# Changes to a minibinder against a tail fiber assembly protein

The target is a tail fiber assembly protein from *Siccibacter turicensis*.

Target sequence: MEKYLYSALSDNFYLTTEKARYIANGAWPSDGIEVSEAAFVEFTQAAPAGKIRGADKKGRPAWMDAPSLTLDEMVALDELKKQRMKSYANAYINEQQWAARLSLGRITEAEKNHFNQWLDYLDALEAIDVSDAPDILWPTPPVEQAS

Starting binder sequence: MSEEERRKEELYDLYAQFPYLMIKLMELLREGSEESKEEAKKVFAEIMEVNQKIGRIDPAAEENLWNNLPYYYRFVQ

Modelled complex:
């Protein structure tokens, strides 16, 4: 048995060694097709320009032409991207407990500098006007530190 | 349990949740009632939460889901 299945109905890959987890979540596919590790790696990477993943007529993963989007749809997707990036940054900051550590006098200078870098990143994200799609310059997140 | 093992267990649980939620979303959108559209918004928000958690553990998997996930966002606005 291959390590991976692909389901055209869900457009998703499954780890065959984790079948019990999928069953427990009601998610084991009825239409799973065995795929190679090479196919799994290829089709779970970032899509080539202008492509999205989909199923071909044989139920296998393939790169398909991405649908055309209106300007309003592009703006809505950029707002979603902005909120995702903000949510990630806030979650990372909270995991580090930097605000609590600062309040209690337990923050190091290195931690304070990292906290400031992430706050600057959040400020840059907030300043983005998504109505400027598609010409948005997305800021780069700071490098994450080992805890 | 090691931190690496804990992260792997969490990732696999999230992987198992994602296809269930995607199928549920697609069924609600196909039904198309006002009640189903409202539930679809809630399911989409749950998918985004799962996707974010995956991305904190495995950013390549999150990137892949982002490429496909925007296609569905247009239907839950």
């Amino acid at each position: 048995m291959e390590k991976y299945l692909y389901s055209a109905l869900s457009d998703n890959f499954y780890l065959t060694t984790e079948k019990a987890r999928y069953i427990a979540n009601g998610a084991w596919p009825s239409d799973g097709i065995e795929v190679s590790e090479a196919a799994f790696v290829e089709f779970t990477q970032a899509a080539p320009a202008g492509k999205i993943r989909g199923a071909d007529k044989k139920g296998r993963p393939a790169w398909m032409d991405a649908p055309s989007l209106t300007l309003d749809e592009m703006v809505a997707l950029d707002e979603l991207k902005k909120q995702r990036m903000k949510s990630y940054a806030n979650a990372y900051i909270n995991e580090q407990q930097w605000a609590a550590r600062l309040s209690l006098g337990r923050i190091t200078e290195a931690e304070k500098n990292h906290f400031n870098q992430w706050l600057d990143y959040l400020d840059a994200l907030e300043a983005i006007d998504v109505s400027d799609a598609p010409d948005i310059l997305w800021p780069t997140p700071p490098v994450e530190q080992a805890s | 349990m090691s931190e690496e093992e804990r992260r792997k267990e969490e990732l696999y649980d999230l992987y198992a949740q994602f296809p269930y939620l995607m199928i549920k979303l697609m069924e609600l959108l196909r039904e198309g009632s006002e009640e189903s559209k409202e539930e679809a918004k809630k399911v989409f928000a749950e998918i985004m939460e799962v996707n974010q958690k995956i991305g904190r553990i495995d950013p390549a998997a999150e990137e892949n889901l982002w490429n496909n996930l925007p296609y569905y966002y247009r239907f839950v606005q």

All structures and binding outcomes here come from computation rather than experiment.

## 1. Q17P and Q52M

For Q17P with Q52M, the predicted call is worse than the starting design, which remains the running best. Binder Q17, in helix 1, only grazes target N25, while Q52, in helix 2, packs against target S87 and hydrogen-bonds to its backbone. The variant cannot be placed reliably on the target. Methionine cannot make that bond and proline may distort the helix, so either change could be responsible.

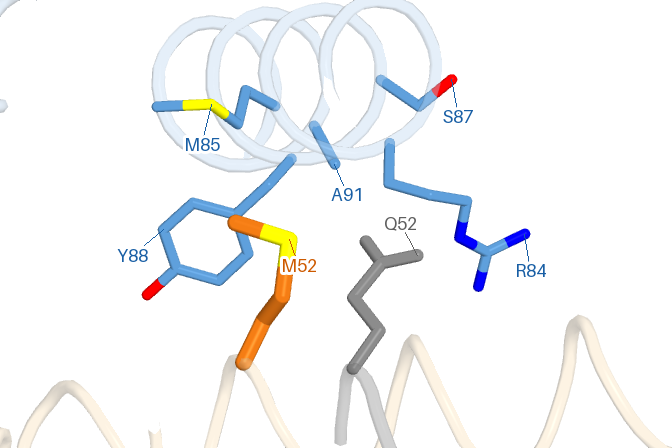
Q52M near target R84, S87 and Y88, with the old side chain gray, the new one orange and target residues blue. Here and below, any dashes link polar atoms that lie close in one sampled model; only those that persist from model to model count as bonds in the text.

## 2. M26Q and Y73F

Scored against the target, variant M26Q/Y73F shows a predicted loss in affinity. Binder M26, in helix 1, brushes target L9 and S10, and Y73, in helix 3, lies against target A76, L77 and L80. No dependable binding mode emerges. Phenylalanine should suit that nonpolar patch, and the old contacts do not explain the loss.

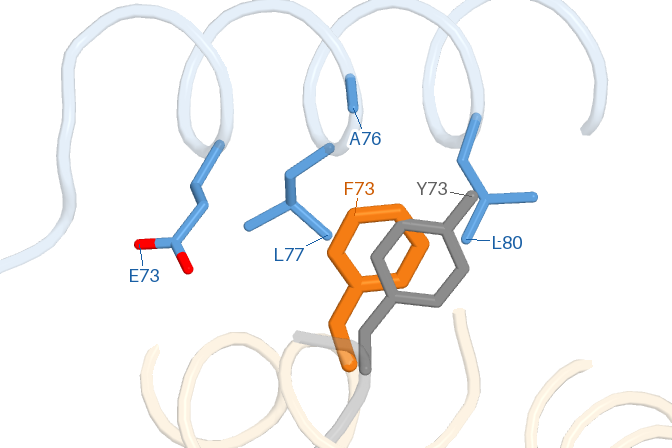
Y73F with target E73, A76, L77 and L80.

## 3. R56H and N64D

Next to the running best, the R56H/N64D variant is predicted to bind worse. Binder R56, in helix 2, rests on target Y88 and forms a salt bridge with E95. Binder N64, in helix 3, meets target T44 and hydrogen-bonds to R53. The variant's position is uncertain. Histidine, shorter and mostly neutral, probably cannot keep the salt bridge, though N64D may also contribute.

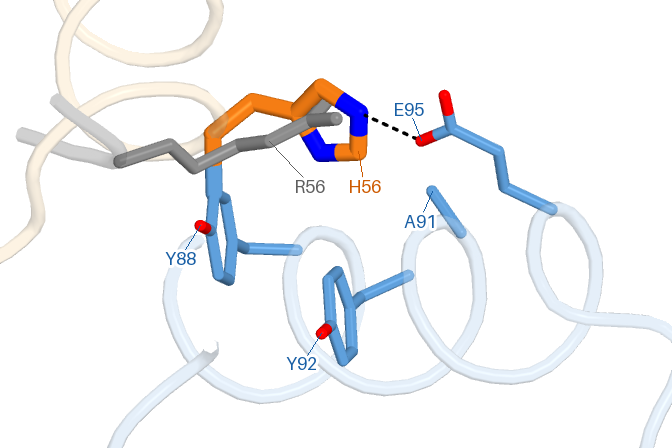
R56H with target Y88, Y92 and E95.

## 4. Y20F and M48S

Introducing Y20F and M48S into the binder lowers its predicted affinity. Binder Y20, in helix 1, lightly touches target N25, G26 and A27, while M48, in helix 2, packs against target L80. The model finds no trustworthy arrangement for the variant. A small polar serine plausibly leaves that leucine poorly covered, but the changes are not tested apart.

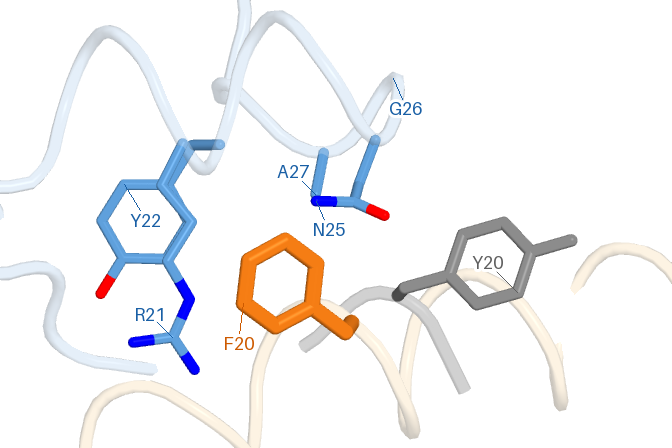
Y20F with target N25, G26 and A27.

## 5. E9Q

Of the running best and the E9Q variant, the better predicted binder is the running best. Binder E9, in helix 1, forms a salt bridge with target R21, and the variant has no well-defined placement. Glutamine keeps nearly the same shape without the charge, which suggests that this pairing matters even though binder D13 also engages R21.

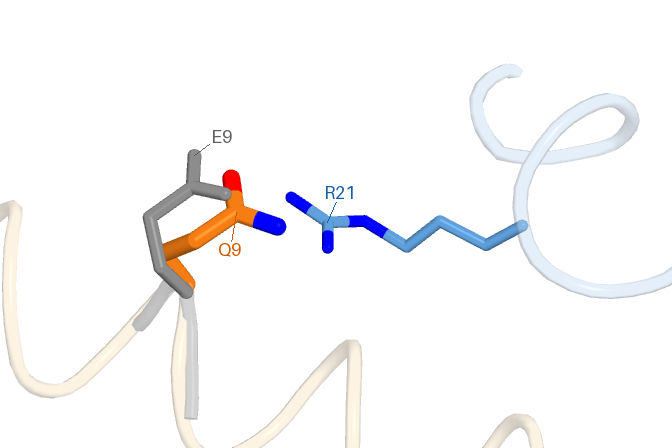
E9Q and target R21, with the variant laid onto the earlier design's pose.

## 6. Y12M and E63Y

With the running best as reference, Y12M/E63Y is computed to be worse. Binder Y12, in helix 1, lies across target L15, E18 and R21, whereas E63, in helix 3, only skims target A46. The variant's complex is too uncertain to yield contacts. Methionine may cover less of that mixed surface than a broad ring does, although the bulk added at 63 could also matter.

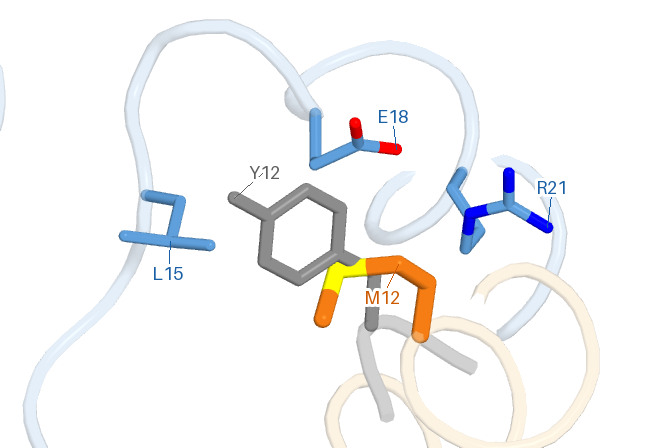
Y12M with target L15, E18 and R21.

## 7. W66V and N67L

For W66V with N67L, the prediction is worse binding. Both positions lie in binder helix 3, where W66 packs against target L80, K81 and R84, and N67 has glancing contact with target A46, A47 and I52. No reliable complex is obtained. Valine offers far less surface than tryptophan, and leucine removes a polar group, so either could contribute.

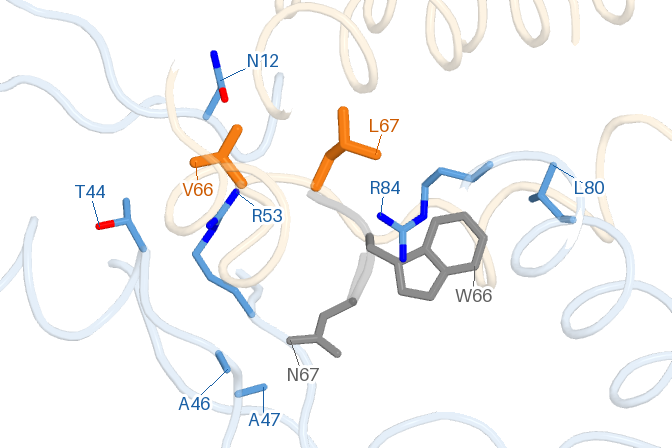
W66V and N67L, laid onto the earlier design's pose, near target T44, A46, L80 and R84.

## 8. W66D

Variant W66D, scored against the target, gives a computed loss in affinity. Its orientation is unresolved, even though aspartate could in principle pair with target K81 or R84. Read alongside step 7, this suggests that binder position 66 needs a large surface to cover target L80 and the hydrocarbon stems of those basic residues.

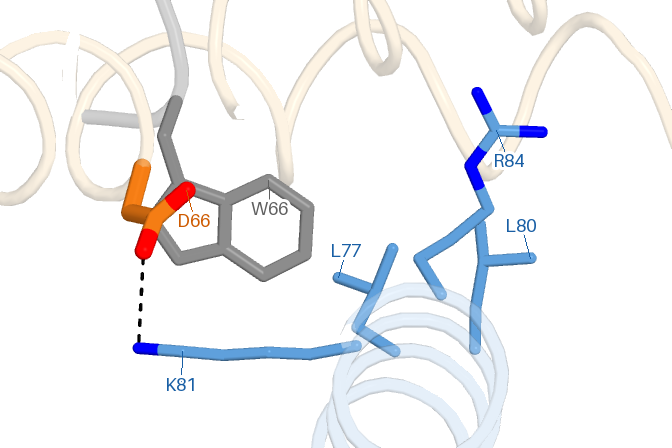
W66D with target L80, K81 and R84.

## 9. A16L

Beside the running best, the A16L variant is expected to bind worse. Binder A16, in helix 1, nestles against target R21, Y22 and N25. With leucine there, the binder finds no convincing fit. The likely inference is that the helices approach too closely here to admit a larger side chain.

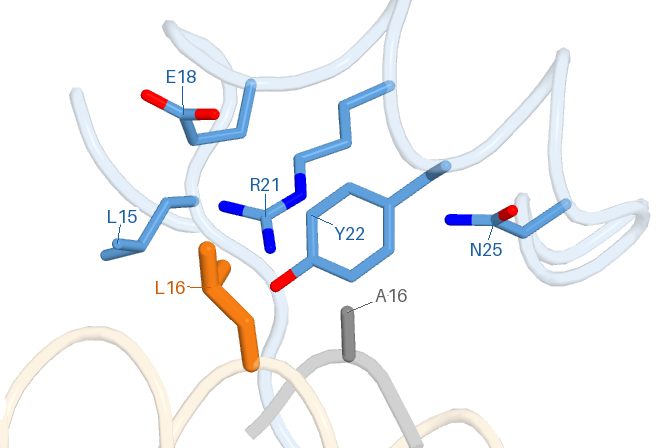
A16L with target R21, Y22 and N25.

## 10. F44V and E63L

Introducing F44V and E63L lowers the modelled affinity. Binder F44, in helix 2, presses on target L80, and E63 sits at the margin near target A46. The variant's placement is again doubtful. Valine may fall short of L80, but E63 is also replaced in the weaker variant of step 6, so losing that glutamate remains a possible cause.

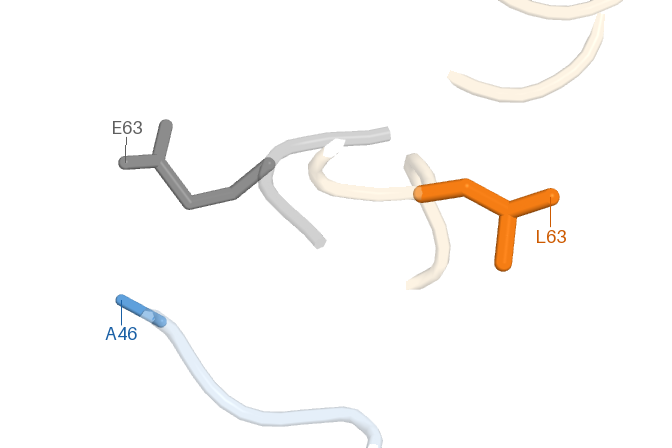
E63L and target A46, with the variant laid onto the earlier design's pose.

## 11. I23S and P59K

Between the running best and the I23S/P59K variant, the better predicted binder is the variant, by a large margin. In binder helix 1, I23 packs against target S10, whereas S23 only grazes S10 and Y14. In helix 3, P59 has no consistent partner, but K59 forms a salt bridge with target E144.

Elsewhere, binder M26 settles onto target L9 and D11, and binder N67 hydrogen-bonds to the backbone of target T44. Binder W66 and P70 lose their packing on target K81 and L77, respectively. The new charge pair is a plausible cause, though neither change is isolated. Both are carried forward.

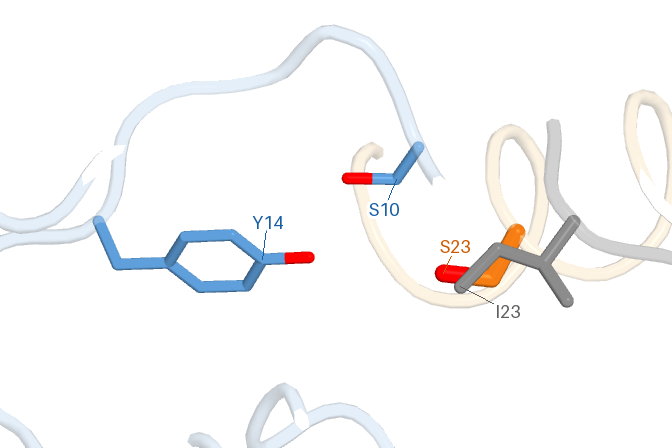
I23S with target S10 and Y14.

## 12. P19A

Taking the new running best as reference, P19A is computed to be far better. Binder P19, in helix 1, packs against target N12, Y14 and Y22, and alanine retains only the tyrosines. Binder M26 also loses touch with target D11. Contacts therefore do not explain the gain. Alanine restores a backbone hydrogen-bond donor and may let the helix adopt a more favorable shape. The change is kept.

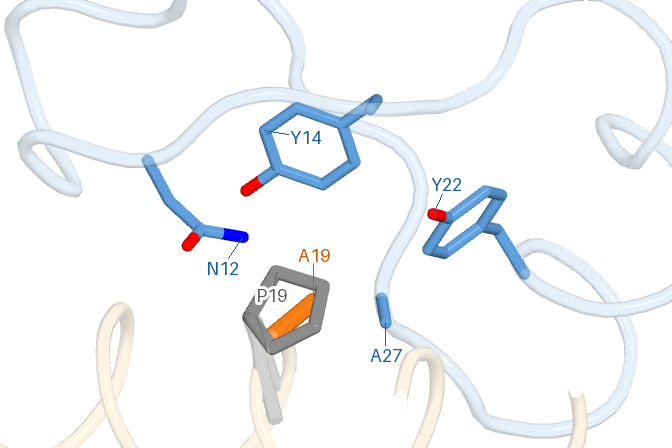
P19A with target N12, Y14 and Y22.

## 13. Y20A and N51M

For Y20A with N51M, the predicted call is no real difference. Binder A20 still brushes target N25 and A27 but not G26, and position 51, in helix 2, has no lasting target contact before or after. Binder N67 trades its contacts with target T44 and A46 and its packing on Q45 for hydrogen bonds to the F43 and Q45 backbone, while binder P70 regains target L77. The ring at 20 appears dispensable in this combination. Neither change is kept.

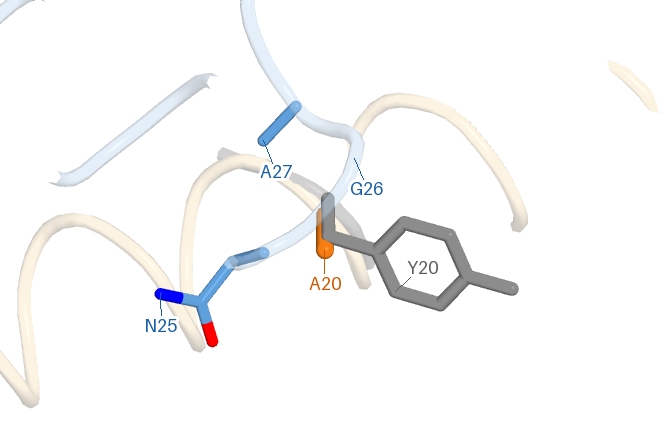
Y20A with target N25, G26 and A27.

## 14. G55A and Y71Q

Scored against the target, variant G55A/Y71Q shows a predicted gain in affinity. In binder helix 2, the added methyl at 55 turns a faint contact with target Y88 into packing. In helix 3, Y71 rests on target I52 and P67. Glutamine keeps I52, gives up P67 and hydrogen-bonds to the backbone of target R53, a bond that binder N68 loses.

Binder M48, Q52 and W66 also gain packing on target R84, S87 and K81, respectively. The pair may seat the binder more snugly along this target helix, but the credit cannot be divided. Both changes join the running best.

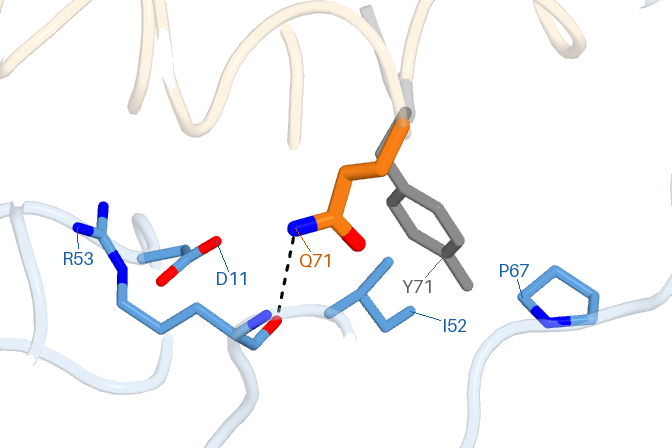
Y71Q with target I52, R53 and P67.

## 15. E9D and F18D

Next to the running best, the E9D/F18D variant is predicted to bind far worse. In binder helix 1, E9 pairs with target R21 and F18 packs against target N12. The variant has no credible docked position. Aspartate at 9 keeps the charge removed in step 5 but may lack the reach, while at 18 it replaces an aromatic surface with a charge. Either could account for the drop.

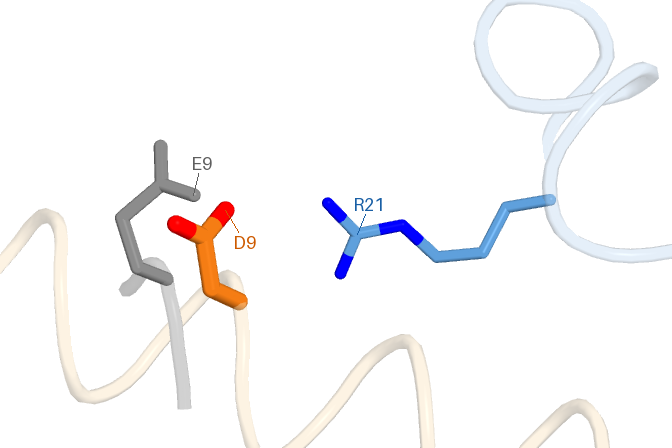
E9D and target R21, in close-up.

## 16. Q17H and K59L

Introducing Q17H and K59L lowers the predicted affinity, so neither is kept. Binder H17 loses the light touch that glutamine makes on target N25. Binder L59 packs against target Y88 as lysine does, but cannot form the salt bridge with E144, and binder W66 slips off target K81. The missing charge is the likelier cause, consistent with step 11, although Q17H is not excluded.

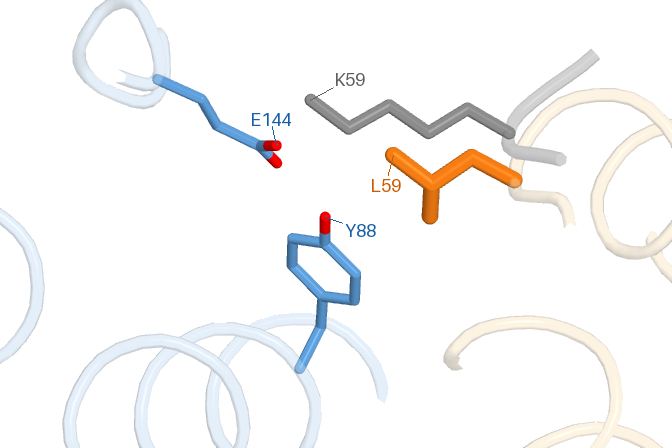
K59L with target Y88 and E144.

## The resulting design and the target's preferences

The overall best is the design from step 14, carrying P19A, I23S, G55A, P59K and Y71Q. It is predicted to bind far better than the start, with a confidently modelled interface.

Final binder sequence: MSEEERRKEELYDLYAQFAYLMSKLMELLREGSEESKEEAKKVFAEIMEVNQKIARIDKAAEENLWNNLPQYYRFVQ

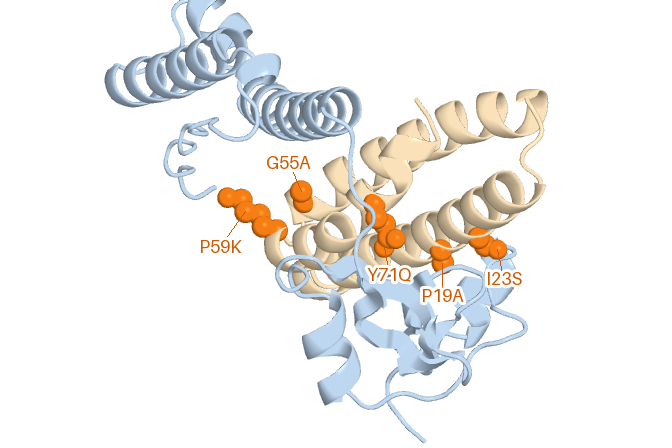
The whole final complex, with the target pale blue, the binder pale orange and side chains that differ from the start as orange spheres.

Along binder helix 1, the predictions favor glutamate at 9, joining D13 against target R21, and alanine at 16 and 19, beside target Y22. They also support keeping the aromatics Y12 and F18, though these are changed only in pairs. Around target L80, they favor large hydrophobic or aromatic side chains at binder 44, 48, 66 and 73, with the clearest evidence for W66.

Near target Y88, the favored arrangement is binder A55 with the long basic residues R56 and K59, which reach the target's acidic E95 and E144. Polar binder N67 and Q71 supply hydrogen bonds to the target backbone at T44 and R53. The predictions argue against proline at binder 19, bulk at 16 and a neutral residue at 9. They also disfavor shrinking the side chains around target L80 and, more tentatively, removing the positive charges at binder 56 and 59.